# Tuning an antibody Fv against a Kef-type potassium transport protein

The target is the predicted NAD-binding component of a Kef-type K+ transport system from *Pelotomaculum*, possibly a single domain of it. Its site is mostly helical, with some loop residues, and is rich in charged side chains.

Target sequence: MALVSLKPASVAFVQTLIEERDINLNLEELSLSEKSPIVGKELRESRIREKFGVLVLAIKRGEESIINPEPVEKLMAGDLLIVCGTAENLTSLEKVAAGE

Starting Fv: VH: DVQLQESGPSLVKPSQTLSLTCSVTGDSIADGIWSWIRKFPGNRLEYMGYVLSETSPDYNPSLKSRISITRDTSKNQYYLDLNSVTTEDTATYYCANEELEYWGQGTLVTVSA VL: DIVLTQSPATLSVTPGNSVSLSCRASQSVYFILHWYQQKSHESPRLLIKAASTRMSGIPSRFSGSGSGTDFTLSINSVETEDFGMYFCQQDYTFPQTFGGGTKLEIK

Predicted complex (target, then binder):
């Protein structure tokens, strides 16, 4: 976890949030199938955060990485979404990403 | 706080275009996604579609060839055009934000000869 | 489109009693189901988001549960202001769809 490189207050805040909320957060990669209904939509249009409770931290597109993607960033088939959320939330998003 | 208000005719003749305006106050429409929903007699609700600032709108496939949702950020308004209406398009029409949390009051549109 | 079936169509209850309203989806919507209340001559009001998250300002007597295809809205100790229509809505796939509603009325 890259949190060790952050300021001590930021690390303490994240640890407190996790412990007080009893939240199990996962970091995963989700591949976007060309069948996915969110392919061709902007990140804000996909409503990934609002609908699924999942944060998109980065998009890996070929050899490039788009860190903290802009809301207007278009999602493309073959994109790898680097995402953070609970296992349950990620499972539901994974089905959408696969086009299922 | 965000408020939405529908406006337009209450009576439209068959085969004409139903045109409605949603006026938004308390927030700019420029960075948002804005929706139209309708409620038929008998309490059936139908999501019609939305408009986005940077891409084409997206429409319920049941309406795809007849519907257009557009916007004018300078007036902070967005619009519904529904072509070739029939009496089956008689409904109360609502505008709403993306999450369907803030709704307008609704406007009844009757399609009748 | 995902079909949502609400039951019962009408539910008569004496104030003070508790009720449960059912919403069943034709396929899994996971937890991405919302509940609305609509009283006569009013716009729908979002009560519960994502199956179980009560919106700010909604009384604690309202609660939601369920996931997948089977969802329940519960109202503990119904009050006179609770009578009206209740709709479920899936937000998992476009287009979003709504159930046919349950009318909650005084017995």
């Amino acid at each position: 976890m890259a949190l060790v490189s952050l300021k001590p207050a930021s690390v303490a805040f994240v640890q407190t949030l996790i412990e007080e909320r009893d939240i199990n957060l996962n970091l995963e990669e989700l591949s976007l199938s060309e069948k996915s209904p969110i392919v061709g939509k902007e990140l804000r249009e996909s409503r990934i955060r609002e609908k699924f409770g999942v944060l998109v931290l980065a998009i890996k597109r070929g050899e490039e990485s788009i860190i903290n993607p802009e809301p207007v960033e278009k999602l493309m088939a073959g994109d790898l979404l680097i995402v953070c959320g609970t296992a349950e939330n990620l499972t539901s998003l994974e089905k959408v990403a696969a086009g299922e | 706080d965000v408020q939405l208000q529908e406006s337009g005719p209450s009576l439209v003749k068959p085969s004409q275009t139903l045109s409605l305006t949603c006026s938004v106050t308390g927030d700019s429409i420029a960075d948002g996604i804005w929706s139209w929903i309708r409620k038929f007699p008998g309490n059936r609700l139908e999501y019609m579609g939305y408009v986005l600032s940077e891409t084409s709108p997206d429409y319920n496939p049941s309406l795809k060839s007849r519907i257009s949702i557009t916007r004018d950020t300078s007036k902070n308004q967005y619009y519904l055009d529904l072509n070739s209406v029939t009496t089956e398009d008689t409904a109360t029409y609502y505008c709403a934000n993306e999450e369907l949390e803030y709704w307008g009051q609704g406007t009844l549109v009757t399609v009748s000869a | 489109d995902i079909v949502l079936t609400q039951s019962p169509a009408t539910l008569s209850v004496t104030p003070g009693n508790s009720v449960s309203l059912s919403c069943r989806a034709s396929q899994s919507v996971y937890f991405i189901l919302h509940w609305y209340q609509q009283k006569s001559h009013e716009s729908p009001r979002l009560l519960i988001k994502a199956a179980s998250t009560r919106m700010s300002g909604i009384p604690s007597r309202f609660s939601g549960s369920g996931s997948g295809t089977d969802f329940t809205l519960s109202i503990n100790s119904v009050e006179t202001e609770d009578f009206g229509m209740y709709f479920c809505q899936q937000d998992y796939t476009f287009p979003q769809t709504f159930g046919g509603g349950t009318k909650l009325e005084i017995k």

Residues are numbered sequentially along each chain, without an antibody numbering scheme. Structures and outcomes alike are computed rather than measured, with each swap judged by how a predictive model scores the interface. Every step modifies the incumbent, the best design so far, and is compared with it.

## Step 1

Q: How do heavy-chain I33L in CDR-H1 and L52A in CDR-H2 fare together?

A: The pair is favored by the calculation and carried forward. Heavy-chain Ile33 rests against target Glu45, whereas Leu33 also reaches Arg44 and Arg47. Shrinking heavy-chain Leu52 gives up most of its contact with target Glu42, Arg44 and Glu45.

New hydrogen bonds join the heavy-chain Ala30 backbone to target Arg44 and heavy-chain Ser56 to target Glu45. However, heavy-chain Glu98 loses its salt bridge to target Arg47, and heavy-chain Arg71 nears the like-charged target Arg44. The loops may fit better overall, but neither swap can be credited alone.

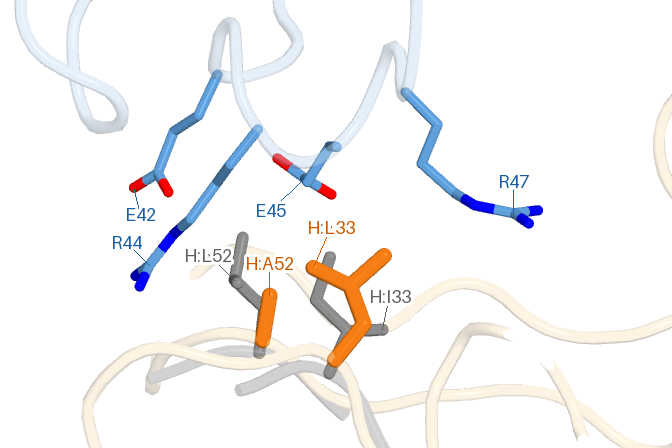
Heavy-chain I33L and L52A, with old side chains gray, new ones orange, and target Glu42, Arg44, Glu45 and Arg47 blue. Throughout, dashed lines are the polar contacts of just the one model drawn; some don't hold up in repeat predictions, and the text doesn't count them.

## Step 2

Q: What does heavy-chain G32Y do in CDR-H1?

A: It is predicted to be strongly deleterious and is dropped. The glycine grazes target Arg44, while tyrosine finds no lasting partner, and the heavy-chain Ala30 backbone loses its bond to that arginine. A bulky ring may distort the loop.

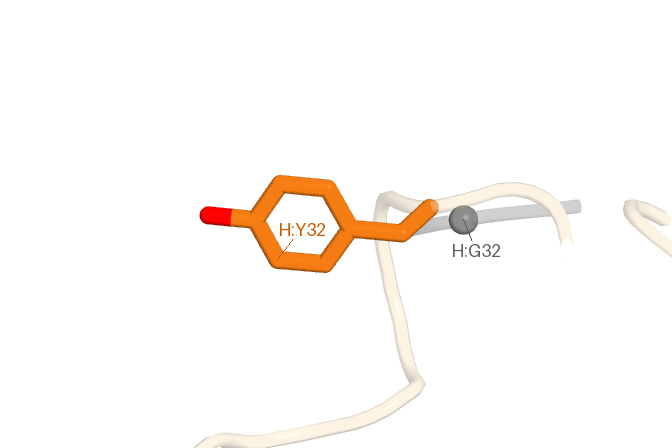
A close-up of heavy-chain G32Y.

## Step 3

Q: What follows from heavy-chain S56K and E98D with light-chain F31N?

A: The variant greatly underperforms in silico, so the incumbent stays. Beforehand, heavy-chain Ser56 hydrogen-bonds to target Glu45, heavy-chain Glu98 brushes target Arg47, and light-chain Phe31 lies against target Phe52 and Asn89. Afterward, the Fv cannot be placed reliably. Lost hydrogen bonding or aromatic packing could be responsible, but the swaps cannot be separated.

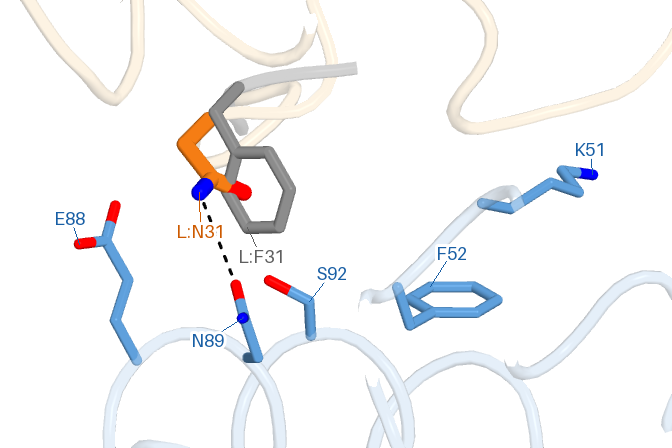
Light-chain F31N with target Lys51, Phe52, Glu88, Asn89 and Ser92.

## Step 4

Q: How does light-chain Y92N in CDR-L3 compare with the incumbent?

A: It is far inferior by the score and is discarded. The tyrosine nestles against target Phe52 and Val96, bonds to the target Ser92 backbone, and uses its own backbone to bond to target Lys51. Asparagine yields no dependable complex, probably because it is too small and polar to cover this hydrophobic patch.

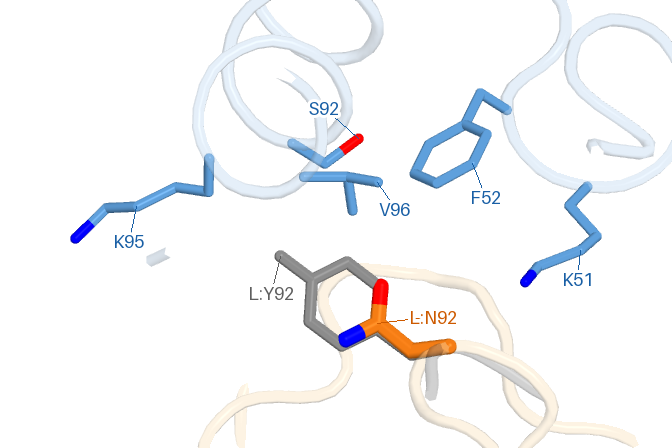
Light-chain Y92N, overlaid on the earlier pose, with target Lys51, Phe52, Ser92, Lys95 and Val96.

## Step 5

Q: What is the effect of heavy-chain D58A in CDR-H2?

A: The calculation strongly disfavors it, and the aspartate stays. Alanine cannot replace its salt bridge to target Lys41, and the docking becomes uncertain. Since nothing else changes, this charge pair looks like an anchor.

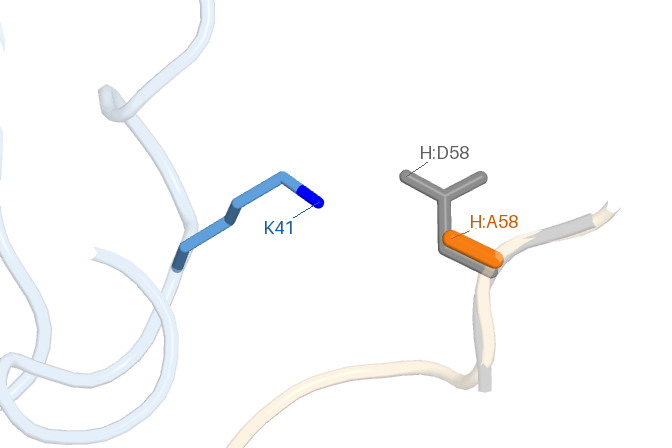
Heavy-chain D58A, overlaid on the earlier pose, with target Lys41.

## Step 6

Q: What happens with light-chain D91K in CDR-L3?

A: This swap underperforms by a wide margin in silico and is rejected. The aspartate forms a salt bridge with target Arg47 and a backbone hydrogen bond with target Lys51, though it lies near the acidic target Glu50. Lysine leaves no trustworthy arrangement, suggesting that repulsion from the two basic residues outweighs any attraction to the glutamate.

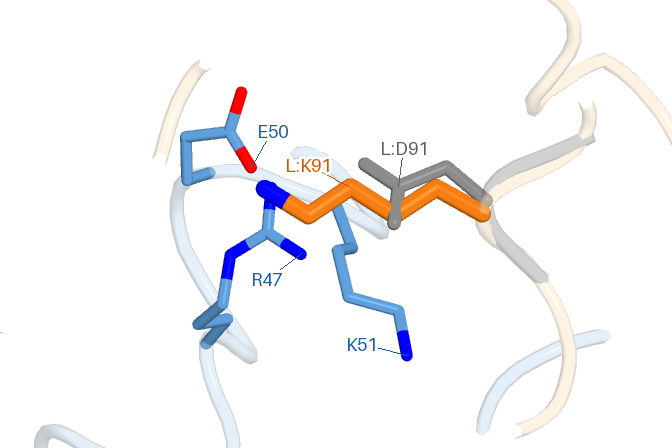
Light-chain D91K, overlaid on the earlier pose, with target Arg47, Glu50 and Lys51.

## Step 7

Q: How does heavy-chain Y50F in CDR-H2 fare?

A: It is predicted to be highly deleterious, so tyrosine remains. That residue both presses against target Glu45 and hydrogen-bonds to it. Phenylalanine lacks only the hydroxyl, yet the model can no longer position the Fv with confidence, which points to the hydrogen bond as important.

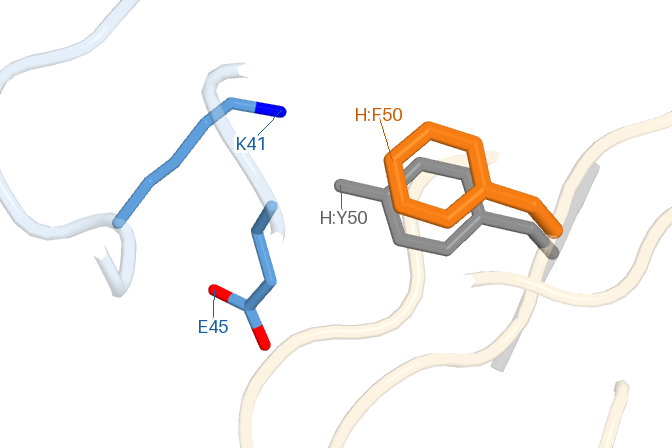
Heavy-chain Y50F with target Lys41 and Glu45.

## Step 8

Q: What comes of pairing heavy-chain L33I and D58L?

A: The pair is heavily disfavored by the calculation and is set aside. In the incumbent, heavy-chain Leu33 spans target Arg44, Glu45 and Arg47, while heavy-chain Asp58 pairs with target Lys41. The variant has no reliable placement. Given step 5, losing the salt bridge may suffice, so this says little about isoleucine.

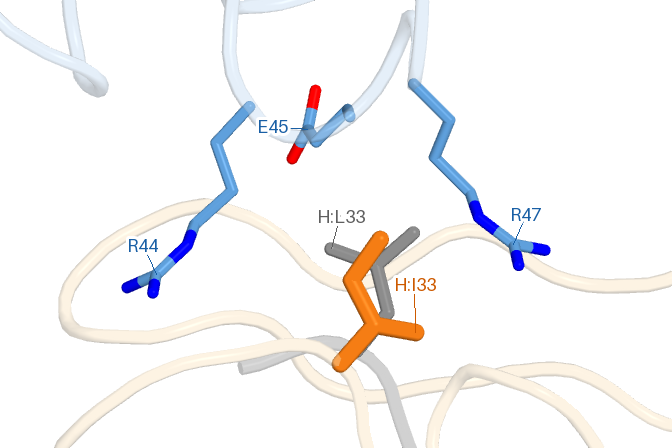
Heavy-chain L33I with target Arg44, Glu45 and Arg47.

## Step 9

Q: What do heavy-chain E99T in CDR-H3 and light-chain Q96S in CDR-L3 do?

A: Together they are far inferior by the score, and neither is kept. Heavy-chain Glu99 lies against target Glu50, and light-chain Gln96 skims target Arg47. Removing a like-charge pairing might seem helpful, but the shorter side chains leave the complex uncertain. The contacts do not clearly explain why.

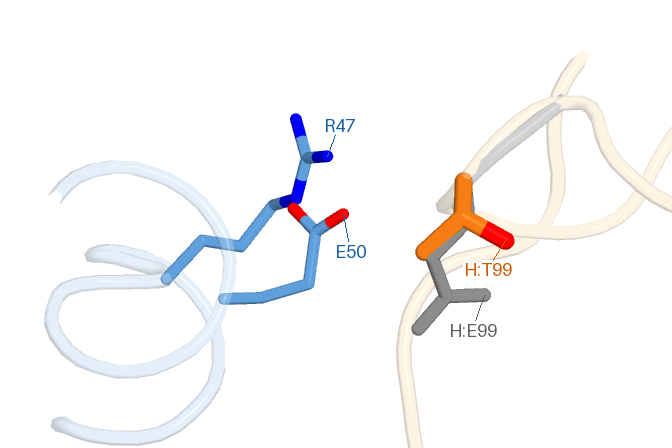
Heavy-chain E99T, overlaid on the earlier pose, with target Arg47 and Glu50.

## Step 10

Q: How does heavy-chain P57S in CDR-H2 compare?

A: It outperforms the incumbent in silico and replaces it. Proline makes no consistent contact, and serine only grazes target Glu45. Elsewhere, heavy-chain Glu98 regains its packing and salt bridge with target Arg47. Two hydrogen bonds disappear, from heavy-chain Ser56 to target Glu45 and from the light-chain Asp91 backbone to target Lys51. The benefit seems indirect, perhaps because a freer backbone lets the Fv resettle.

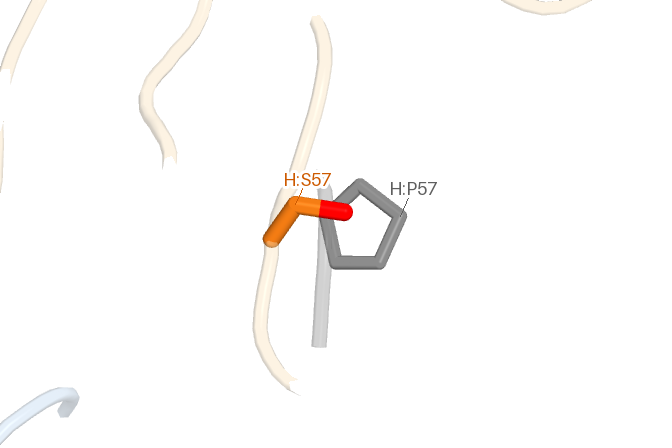
A close-up of heavy-chain P57S.

## Step 11

Q: What results from heavy-chain L33D, T55R and D58W?

A: The trio is predicted to be severely deleterious and is dropped. Originally, the leucine contacts target Arg44, Glu45 and Arg47, the threonine brushes target Glu42, and the aspartate pairs with target Lys41. No credible docking emerges afterward. The missing salt bridge is again a suspect, as is the new acid beside target Glu45.

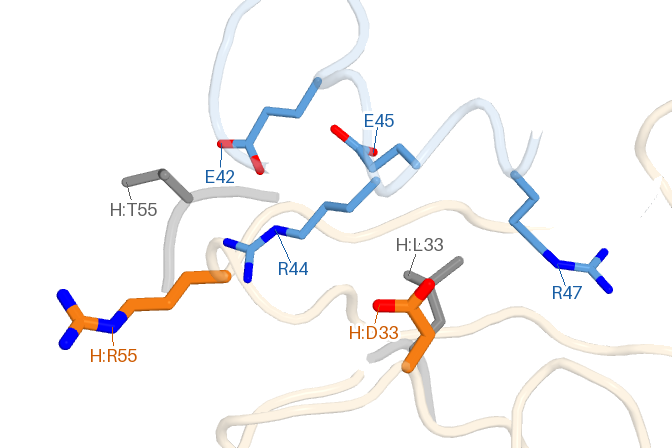
Heavy-chain L33D and T55R, overlaid on the earlier pose, with target Glu42, Arg44, Glu45 and Arg47.

## Step 12

Q: What does light-chain I32H do in CDR-L1?

A: By the score it is much inferior, so isoleucine stays. That side chain sits against target Phe52, whereas histidine leaves the Fv's position in doubt. A flat, polar ring probably suits this nonpolar contact less than an aliphatic group does.

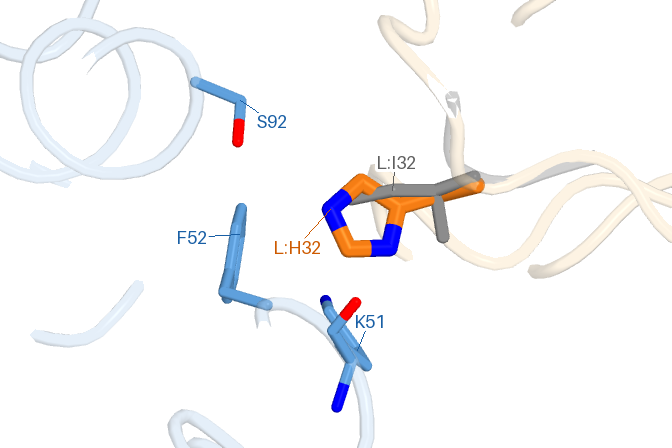
Light-chain I32H, overlaid on the earlier pose, with target Lys51, Phe52 and Ser92.

## Step 13

Q: How do heavy-chain S57E and light-chain Y30V fare together?

A: They underperform in silico, and the incumbent holds. Heavy-chain Glu57, like serine, only skims target Glu45, and light-chain Val30 preserves tyrosine's contact with target Ser92. However, light-chain Tyr92 loses its packing and hydrogen bond with that target serine. The ring at light-chain position 30 may support its neighbor, though the added charge could also matter.

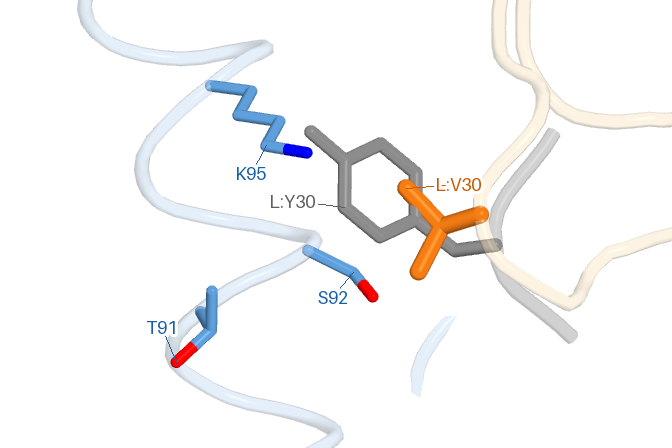
Light-chain Y30V with target Thr91, Ser92 and Lys95.

## Step 14

Q: What follows from heavy-chain S57N with light-chain I32S?

A: The calculation sharply disfavors the combination, which is discarded. Heavy-chain Ser57 has only a glancing contact with target Glu45, while light-chain Ile32 leans on target Phe52. The variant cannot be docked convincingly. Alongside step 12, lost hydrophobic packing seems the likelier cause, although it is not isolated here.

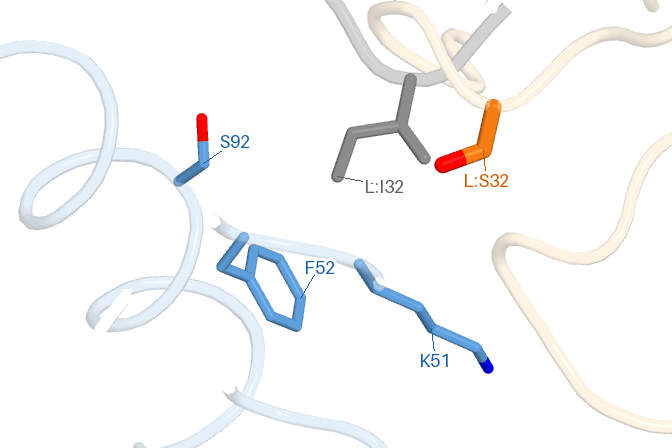
Light-chain I32S with target Lys51, Phe52 and Ser92.

## Step 15

Q: What happens when heavy-chain T55E joins light-chain Y30F and L33F?

A: The result is superior by the score and becomes the incumbent. Heavy-chain position 55 trades a faint contact with target Glu42 for one with target Lys74, whose charge complements glutamate. Light-chain Phe30 keeps the contact with target Ser92 and adds target Lys95, and the light-chain Asp91 backbone bonds to target Lys51 again. Light-chain position 33 has no stable target contact before or after, so any effect is presumably indirect. The credit belongs to the set.

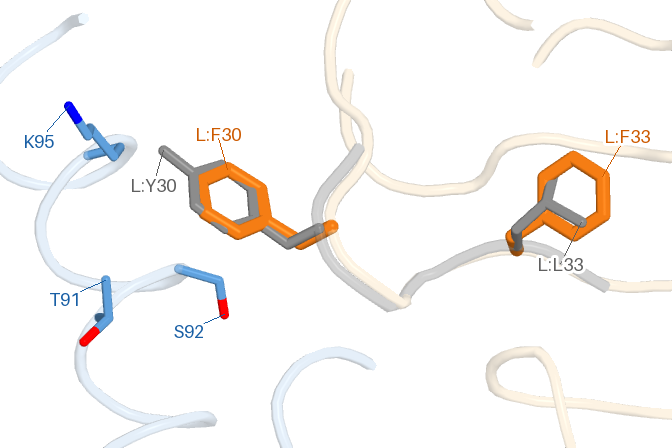
Light-chain Y30F and L33F with target Thr91, Ser92 and Lys95.

## Step 16

Q: What is the effect of heavy-chain A30G with light-chain I32V?

A: The pair is predicted to be roughly neutral, and the incumbent is retained. Heavy-chain Gly30 loses alanine's backbone hydrogen bond to target Arg44 and merely brushes it. Light-chain Val32 meets target Lys51 and Phe52 just as isoleucine does. Unless the swaps offset each other, that bond seems dispensable and a smaller aliphatic side chain sufficient.

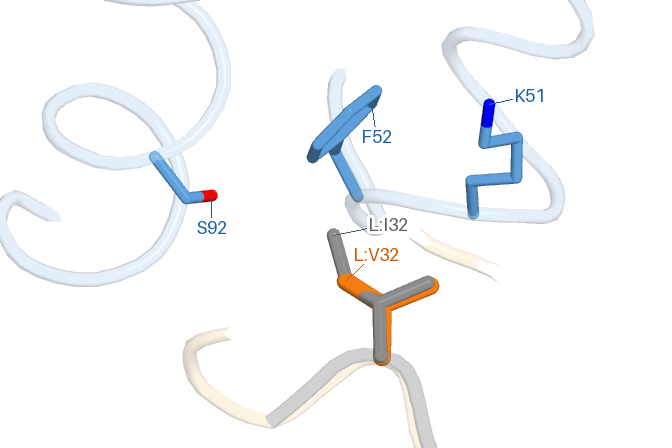
Light-chain I32V with target Lys51, Phe52 and Ser92.

## What the target wants from a binder

The best design comes from step 15 and carries heavy-chain I33L, L52A, T55E and P57S with light-chain Y30F and L33F. It far outperforms the start in silico, though confidence in its modelled interface is moderate.

Final Fv: VH: DVQLQESGPSLVKPSQTLSLTCSVTGDSIADGLWSWIRKFPGNRLEYMGYVASEESSDYNPSLKSRISITRDTSKNQYYLDLNSVTTEDTATYYCANEELEYWGQGTLVTVSA VL: DIVLTQSPATLSVTPGNSVSLSCRASQSVFFIFHWYQQKSHESPRLLIKAASTRMSGIPSRFSGSGSGTDFTLSINSVETEDFGMYFCQQDYTFPQTFGGGTKLEIK

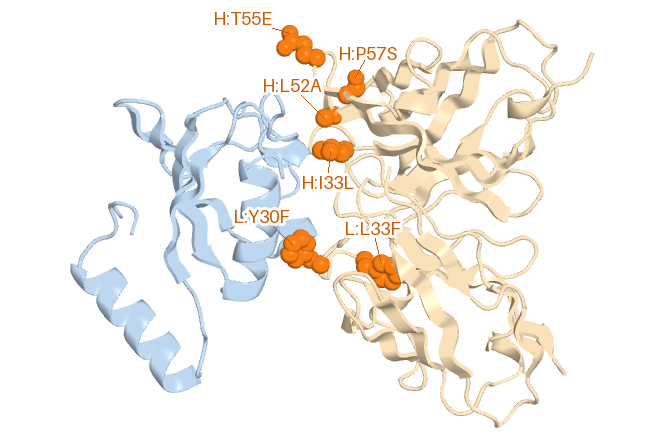
The final complex, with the target pale blue, the binder pale orange, and side chains that differ from the start as orange spheres.

On the charged part of the site, the predictions favor matched polar partners: heavy-chain Asp58 for target Lys41, light-chain Asp91 and probably heavy-chain Glu98 for target Arg47, and the hydroxyl of heavy-chain Tyr50 for target Glu45. Nearby on the heavy chain, they prefer Leu33 combined with Ala52, and serine over proline at 57.

Around target Phe52, Ser92 and Val96, they favor nonpolar cover from the light chain: tyrosine at 92, isoleucine or valine at 32 and, less certainly, aromatic rings at 30 and 31.

The predictions argue against removing the acid at heavy-chain 58, reversing the charge at light-chain 91, deleting the heavy-chain Tyr50 hydroxyl, crowding heavy-chain Gly32 with a large ring, or trading the hydrophobic contacts with target Phe52 for polar ones.